Side-chain swaps in a nanobody modelled against a clostridial phosphatase domain

The target is a phosphotyrosine protein phosphatase I domain-containing protein from Clostridia.

Target sequence: MKKILFVCTGNTCRSPMAEVLFNKMLKERNITDISASSAGIAAYTGSPASDNAMAAVKELGADLSQHKARLVTRRLIEESDEIYCMSDSHAKALIGLFPEAEDKIRVLGGGIEDPFGGDINVYRACRDQILAALNDIIKR

Starting nanobody, numbered sequentially along the chain: QLQLVESGGGLVQAGGSLRLSCTASGSVINEGWFRQGPGKEREFVAYIFLGGGITYYADSVKGRFTISRDNAKNTLYLQMNSLKSEDTAVYYCAALESVDTDDYVWGKGTRVTVSS

Computed backbone of the complex, before any changes:
């Protein structure tokens, strides 16, 4: 089982959307040897996904209603085969914490714009940016 | 057991400044500030990664707040400038003792009230 981890700040917007959309893409393609999860570098543990993130992915048939934010830990980093951060600054922070994991830390699609403070249209654009980047990952 | 003690909260007029302090009783690897406004959930404010010297800020405070640390005093600071009424909250210091845990140690919080 190849394990992919998506990382953002709070684990309530970008990284939960990436997780649920990627797992949906894997299921649709009958890929059973890869799974995805997500975490935040400064998450408040247990927080739900944002309403706009839930709404944006629900339009594509994905469900974030049971998402609970969680903090990145050493165990989670060690058990992950590939780690995709939403920005260069997230990757830099993560490499600072876990320098031994540098080789498996990457930036998703060159960076995903933060939808924070935006309406549903901003979240839809973020979701679509994520989807494009996820399609590139899954082709490998 | 690790303890975190915040100080520096108080009443301040909009546009004013405050500096919050958080002193840790033992070793920490990462520290930050969260806040909880009236009727709101606790939200991220600023974080510092001691191993990498990297700071990160919520967009709502970027450019107005500065996180820093005095390692000799084991004390975390939050310099808050250009305060707005929406910054009114209880501010909590949070720290990780190690990367093997998924839970912060929390301070009791310090109240900041920004009046118009």
């Amino acid at each position: 089982m190849k394990k992919i981890l998506f990382v953002c700040t709070g684990n309530t917007c970008r990284s939960p959307m990436a997780e649920v959309l990627f797992n949906k893409m894997l299921k649709e393609r009958n890929i059973t040897d890869i799974s995805a999860s997500s975490a935040g570098i400064a998450a408040y543990t247990g927080s739900p996904a944002s309403d706009n993130a839930m709404a944006a992915v629900k339009e594509l048939g994905a469900d974030l209603s049971q998402h609970k934010a969680r903090l990145v830990t050493r165990r989670l980093i060690e058990e992950s085969d590939e780690i995709y951060c939403m920005s260069d600054s997230h990757a830099k922070a993560l490499i600072g914490l876990f320098p031994e994991a540098e080789d498996k830390i990457r930036v998703l699609g060159g960076g995903i714009e933060d939808p924070f403070g935006g309406d549903i249209n901003v979240y839809r654009a973020c979701r679509d940016q994520i989807l494009a980047a996820l399609n590139d990952i899954i082709k490998r | 057991q690790l303890q975190l003690v915040e100080s520096g909260g108080g009443l301040v007029q909009a546009g004013g400044s405050l500096r919050l302090s958080c002193t840790a009783s033992g070793s920490v690897i990462n520290e930050g500030w969260f806040r909880q406004g009236p009727g709101k959930e606790r939200e991220f404010v600023a974080y510092i990664f001691l191993g990498g010297g990297i700071t990160y800020y919520a967009d709502s405070v970027k450019g107005r707040f500065t996180i820093s640390r005095d390692n000799a005093k084991n004390t975390l600071y939050l310099q808050m400038n250009s305060l707005k009424s929406e910054d009114t909250a209880v501010y909590y210091c949070a720290a990780l003792e190690s990367v093997d845990t998924d839970d912060y140690v929390w301070g009791k919080g310090t109240r900041v009230t920004v009046s118009s």

All structures and binding changes described here are computed predictions, not laboratory measurements.

Round 1 makes the swaps F49→Y and I54→W in the starting nanobody, the initial reference. F49 rests against target I41, A93 and L97, and I54 against target K92. This form is predicted to perform far worse than the reference and is dropped. It cannot be placed reliably on the target, perhaps because one or both larger side chains crowd the helix carrying K92, A93 and L97.

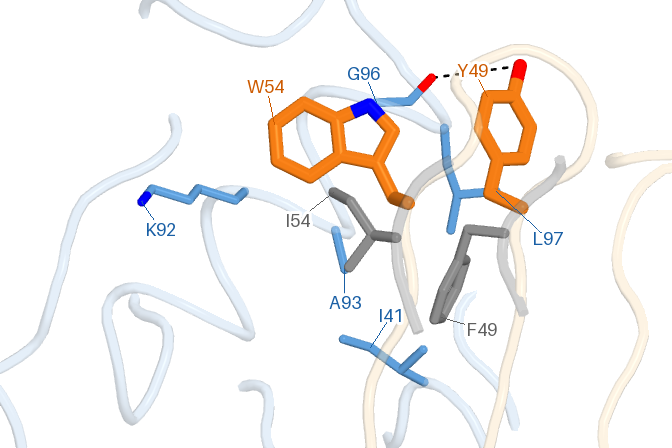
F49→Y and I54→W near target I41, K92, A93 and L97, with old side chains gray, new ones orange and target residues blue. These views use one predicted model apiece and draw its polar contacts as dashes; only those that persist from model to model count as bonds in the text.

Round 2 tries G52→N, at a glycine with no consistent target contact. The variant is expected to keep about the same affinity, and the reference stands. N52 grazes target K92 and G96, and binder D103 gains a hydrogen bond to target T45, but these additions apparently count for little.

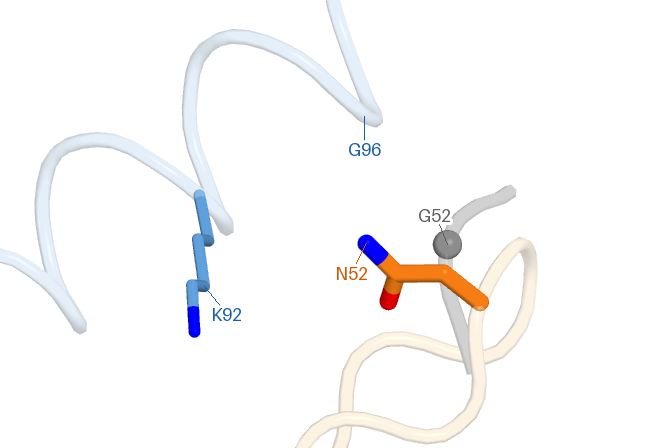
G52→N beside target K92 and G96.

Round 3 combines V99→E and Y104→V. V99 lies against target R74 and F98, with a backbone-to-backbone hydrogen bond to R74, while Y104 meets target L71. Predicted engagement of the target wanes sharply, and the pair is discarded. No dependable binding mode emerges. Charging one hydrophobic contact and shrinking another could each be costly.

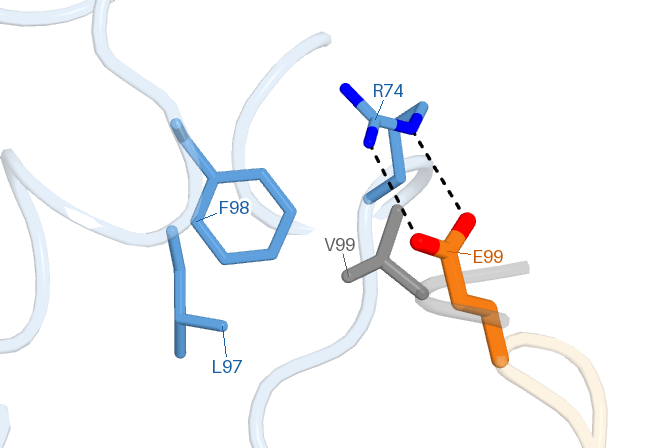
V99→E with target R74, L97 and F98.

Round 4 introduces N30→F and G51→H. N30 brushes target L97, and G51 has no regular partner. The variant's computed binding is judged worse, so the reference holds. Its placement is uncertain, leaving no contacts to explain the loss.

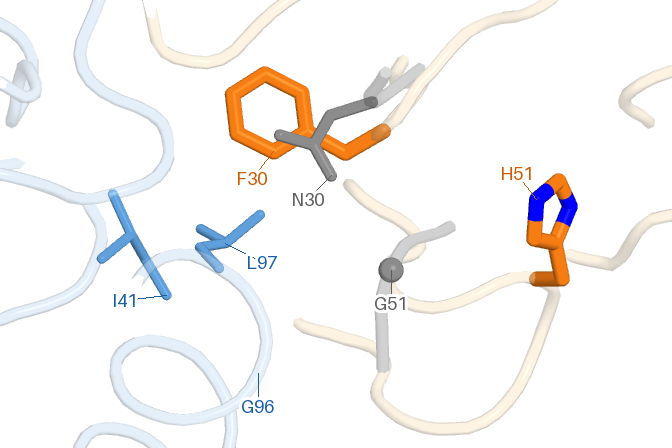
N30→F and G51→H near target I41, G96 and L97.

Round 5 pairs Y56→A with D100→E. Y56 sits against target T9, and D100 forms a salt bridge with target R74. Together the swaps weaken the modelled interaction and are set aside. The complex is poorly defined. Since glutamate preserves the charge, removal of the aromatic ring is the likelier cause, though it is not tested alone.

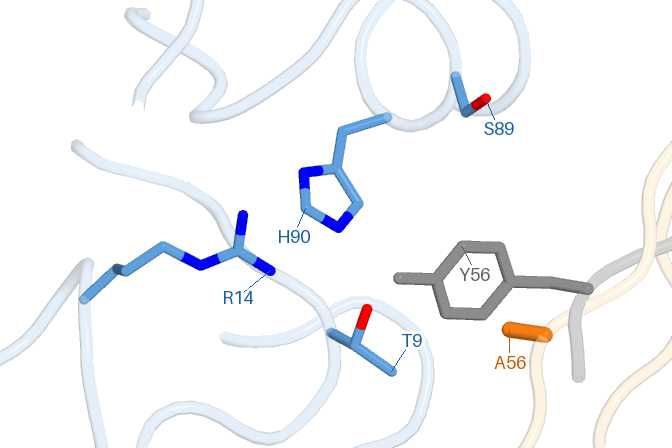
Y56→A with target T9, R14, S89 and H90.

Round 6 applies F49→T, Y56→N and L96→G. On the target, F49 contacts I41, A93 and L97, Y56 contacts T9, and L96 contacts L71. Predicted binding gets much worse, and none of the swaps is kept. No convincing arrangement is found, plausibly because so much nonpolar surface disappears at once.

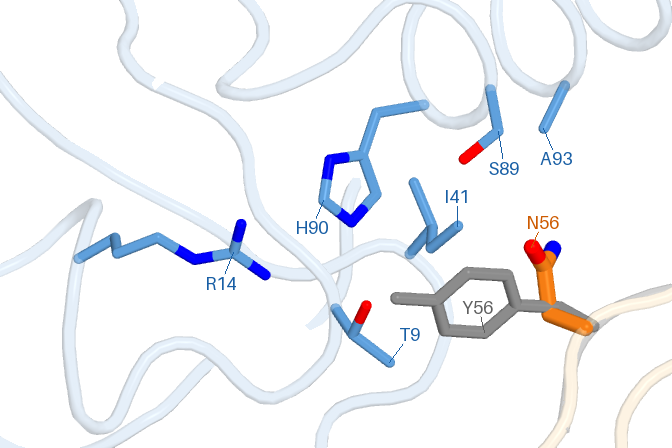
Y56→N, laid onto the earlier design's pose, near target T9, I41, S89 and H90.

Round 7 brings F49→L, G51→R and G52→N. F49 occupies the target patch of I41, A93 and L97, while neither glycine holds a contact. This form is predicted to perform better and becomes the reference. L49 settles against target G96 and L97, R51 hydrogen-bonds to their backbone, and N52 skims target K92 and G96. Binder E43 and Y47 gain contacts with target F116 and I41, respectively, and binder Y56 hydrogen-bonds to target H90. As G52→N alone is neutral, the gain probably involves the other swaps. Leucine keeps the patch nonpolar, and arginine suits the carbonyls typically exposed at a helix end.

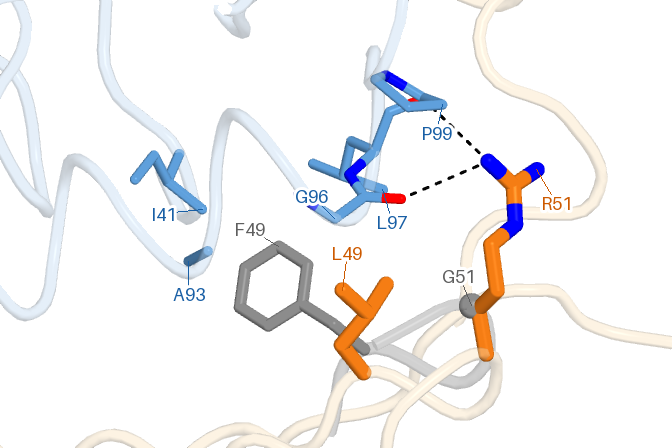
F49→L and G51→R with target I41, A93, G96 and L97.

Round 8 makes L49→T, R51→S and V99→N. L49 and R51 both engage target G96 and L97, and V99 meets target R74 and F98. The variant is expected to lose much of its affinity and is dropped. It has no trustworthy placement. Small polar residues presumably supply neither the hydrophobic surface nor the reach of those they replace.

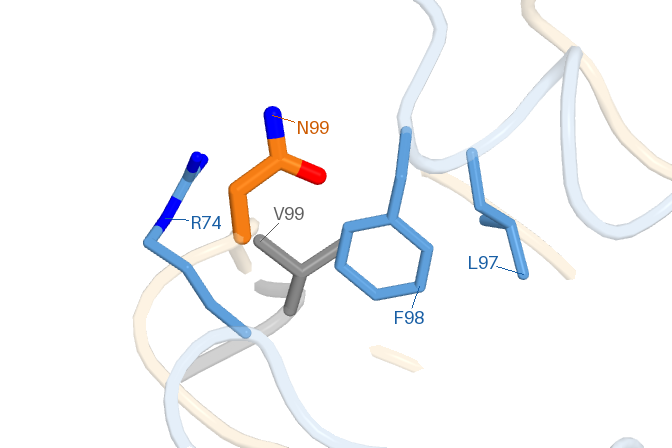
V99→N, laid onto the earlier design's pose, with target R74, L97 and F98.

Round 9 tests R51→N with T101→G. R51 bonds to the backbone of target G96 and L97, and T101 lightly contacts target T73. Modelled engagement wanes, leaving the reference in place. N51 bonds only to G96, and G101 still brushes T73. Lost length or charge at position 51 may matter, as may a loop loosened by glycine.

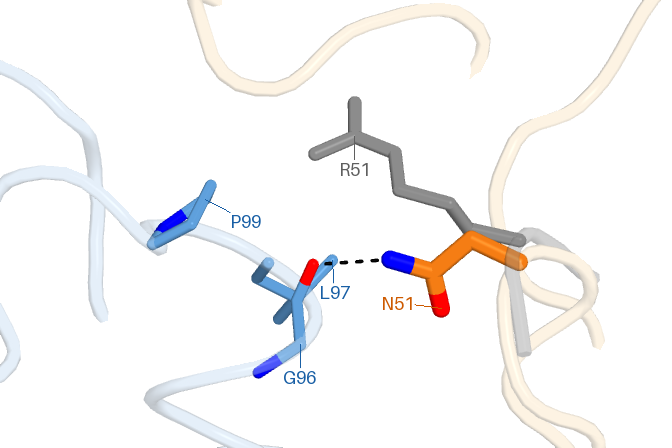
R51→N near target G96, L97 and P99.

Round 10 introduces N30→G, E31→M and T101→E. N30 grazes target L97, T101 grazes target T73, and E31 has no stable contact. Computed binding is judged better, and all three swaps join the reference. G30 and M31 hold no target contact, and E101 remains marginal. Elsewhere, binder F34 shifts from target A42 to Y44, and binder Y56 gains contact with target I41 and a hydrogen bond to the target S89 backbone. Binder E43 and Y47 lose their round 7 gains. The benefit seems indirect, perhaps a reseating of the nanobody.

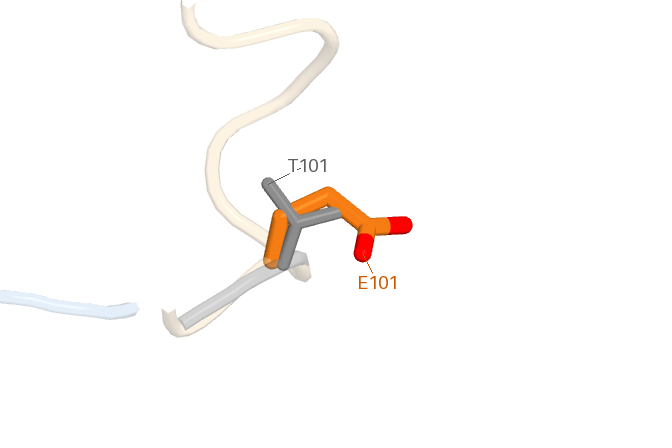
T101→E, with no target residue close enough to be drawn.

Round 11 makes the single swap I29→V, at a residue that only just reaches target L97. It strengthens the predicted interaction and is carried forward. V29 has no persistent target contact, so the contacts do not explain the gain.

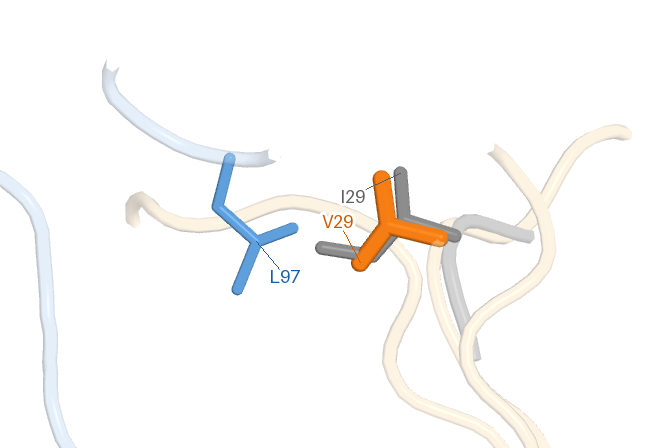
I29→V near target L97.

Round 12 combines Y47→Q, V99→A and D102→Y. Y47 rests on target A42, and D102 has a backbone hydrogen bond to target T45. V99 bonds to the target R74 backbone and nestles among R74, L97 and F98. Predicted binding gets far worse, and the reference is retained. The variant's position is unresolved. Reduced packing at 47 or 99, or added bulk at 102, could be responsible.

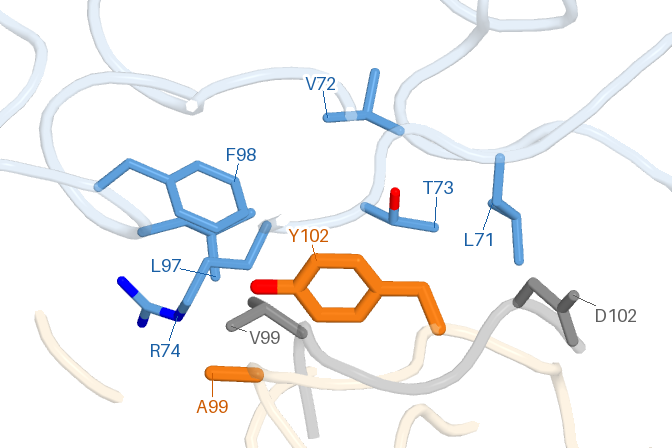
V99→A and D102→Y with target L71, T73, R74, L97 and F98.

Round 13 tries N52→D and D103→L. N52 lies at the fringe of target K92, A93 and G96, and D103 at the fringe of target T45 and L71. This form is predicted to perform far worse and is discarded. D52 still grazes K92 and G96, and L103 grazes only L71. Such small contact changes do not explain so large a drop, although leucine does forfeit any side-chain hydrogen bond to T45.

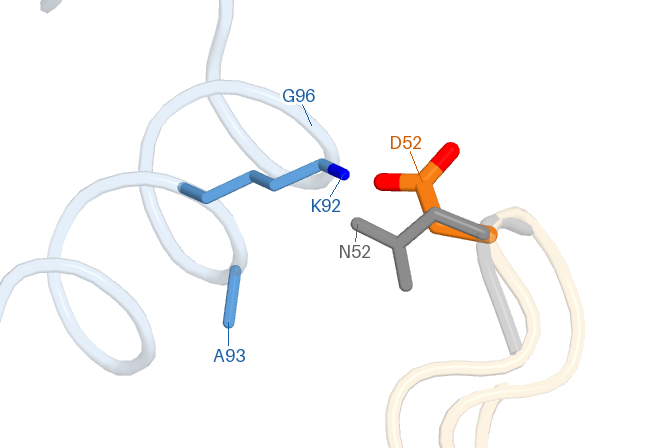
N52→D beside target K92, A93 and G96.

Round 14 pairs Y47→F with L96→M. Y47 lies against target A42, and binder L96 now only brushes target L71. The variant is expected to lose affinity and is not adopted. F47 keeps the A42 contact and M96 meets L71 more fully, so the contacts offer no clear reason.

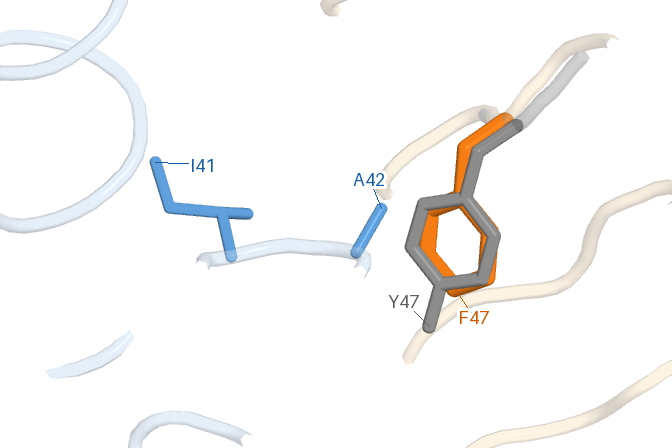
Y47→F with target I41 and A42.

Round 15 applies R51→E, I54→V and D100→E. R51 leans on target G96 and bonds to its backbone, I54 covers target K92 and A93, and D100 pairs with target R74. Predicted engagement wanes, and the reference stands. E100 keeps the salt bridge, but E51 touches G96 without a hydrogen bond, and V54 merely skims target S89. The likely costs are glutamate's inability to donate to a carbonyl and valine's shorter reach.

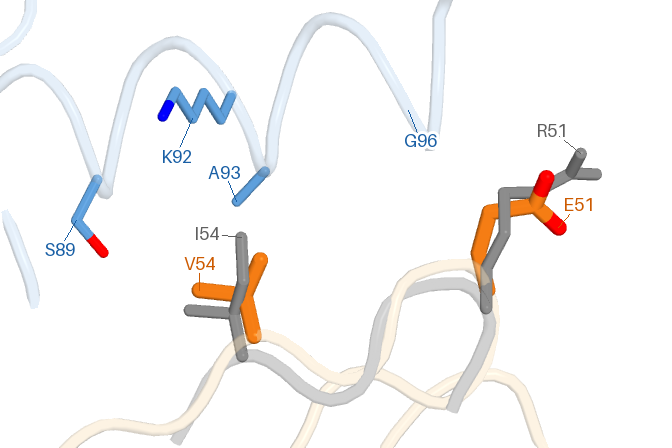
I54→V and R51→E with target S89, K92, A93 and G96.

Round 16 makes L50→V and R51→K. L50 has no lasting target contact, while R51 touches target G96 and bonds to its backbone. Computed binding is judged better, making this the reference. V50 likewise lacks a partner, and K51 retains the hydrogen bond. Lysine preserves a long, positive donor, but the contacts reveal neither why the pair helps nor which swap is responsible.

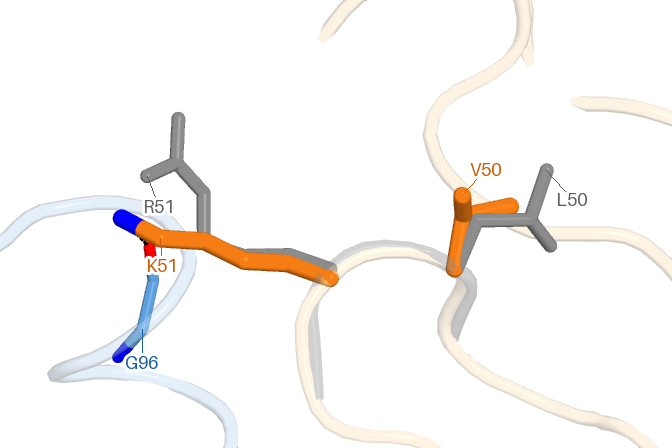
R51→K and L50→V near target G96.

Round 17 tests I54→Y, where isoleucine rests against target K92 and A93. The swap weakens the modelled interaction and is dropped. Y54 keeps both contacts, but binder Y56 loses a hydrogen bond to target S89, and binder D59 approaches the similarly charged target D114. The larger ring may nudge the nanobody out of register.

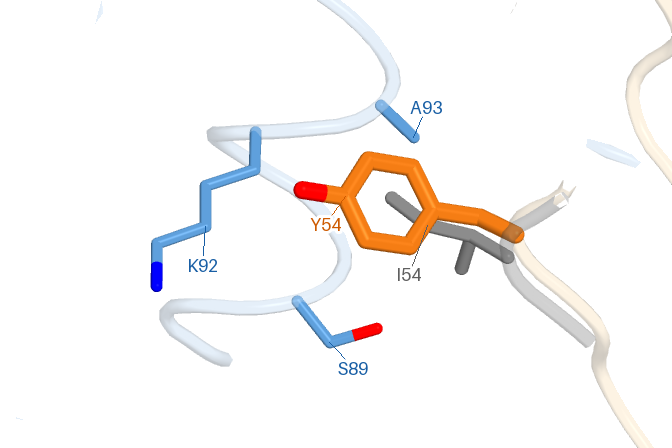
I54→Y with target S89, K92 and A93.

Round 18 introduces D100→K, at the aspartate that forms a salt bridge with target R74. Predicted binding gets far worse, and the swap is not kept. K100 holds no target contact, probably because reversing the charge turns attraction to R74 into repulsion.

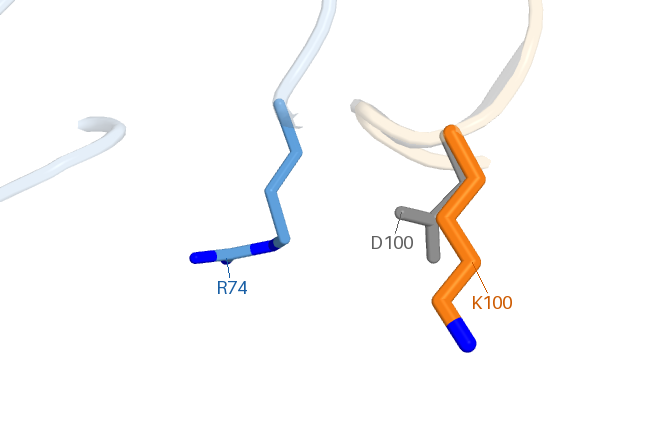
D100→K near target R74.

The best design overall is the round 16 reference, predicted with a confidently modelled interface to bind far better than the start. It carries I29→V, N30→G, E31→M, F49→L, L50→V, G51→K, G52→N and T101→E.

Final sequence: QLQLVESGGGLVQAGGSLRLSCTASGSVVGMGWFRQGPGKEREFVAYILVKNGITYYADSVKGRFTISRDNAKNTLYLQMNSLKSEDTAVYYCAALESVDEDDYVWGKGTRVTVSS

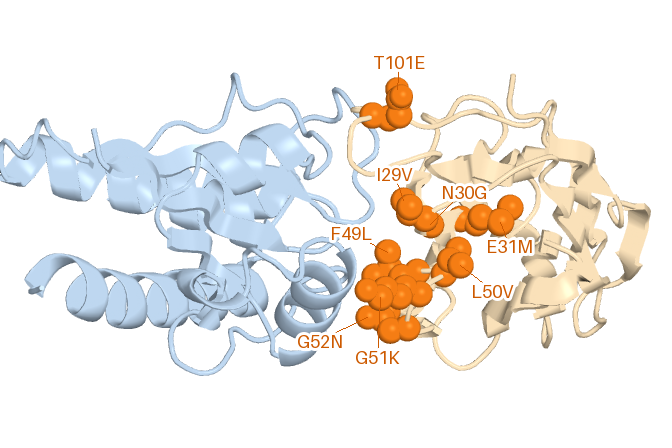
The whole final complex, with the target pale blue, the binder pale orange and side chains that differ from the start as orange spheres.

Along the target's helical stretch from S89 to L97, the predictions favor medium-sized aliphatic residues: binder L49 against target A93, L97 and nearby I41, and binder I54 against target K92 and A93. They also favor a long basic residue at binder position 51, donating to the target G96 backbone, and tyrosine at 56, contacting target T9, I41 and H90 while hydrogen-bonding to S89.

At target R74, they favor binder V99 for packing and a backbone hydrogen bond, with an acid at 100 for the salt bridge. The target loop from A42 to T45 is met largely by aromatics, namely binder F34, F44, Y47, Y104 and W106, supported by R42 and a hydrogen bond from D103. Smaller residues at binder positions 29 and 30 accompany predicted gains without steadily touching the target.

The clearest things to avoid, each disfavored in a single swap, are a positive charge at binder position 100 and a large aromatic at 54. Combined swaps also argue, less certainly, against shrinking 56 or 104, making 49 polar, replacing V99 or D103, and placing a short or acidic side chain at 51.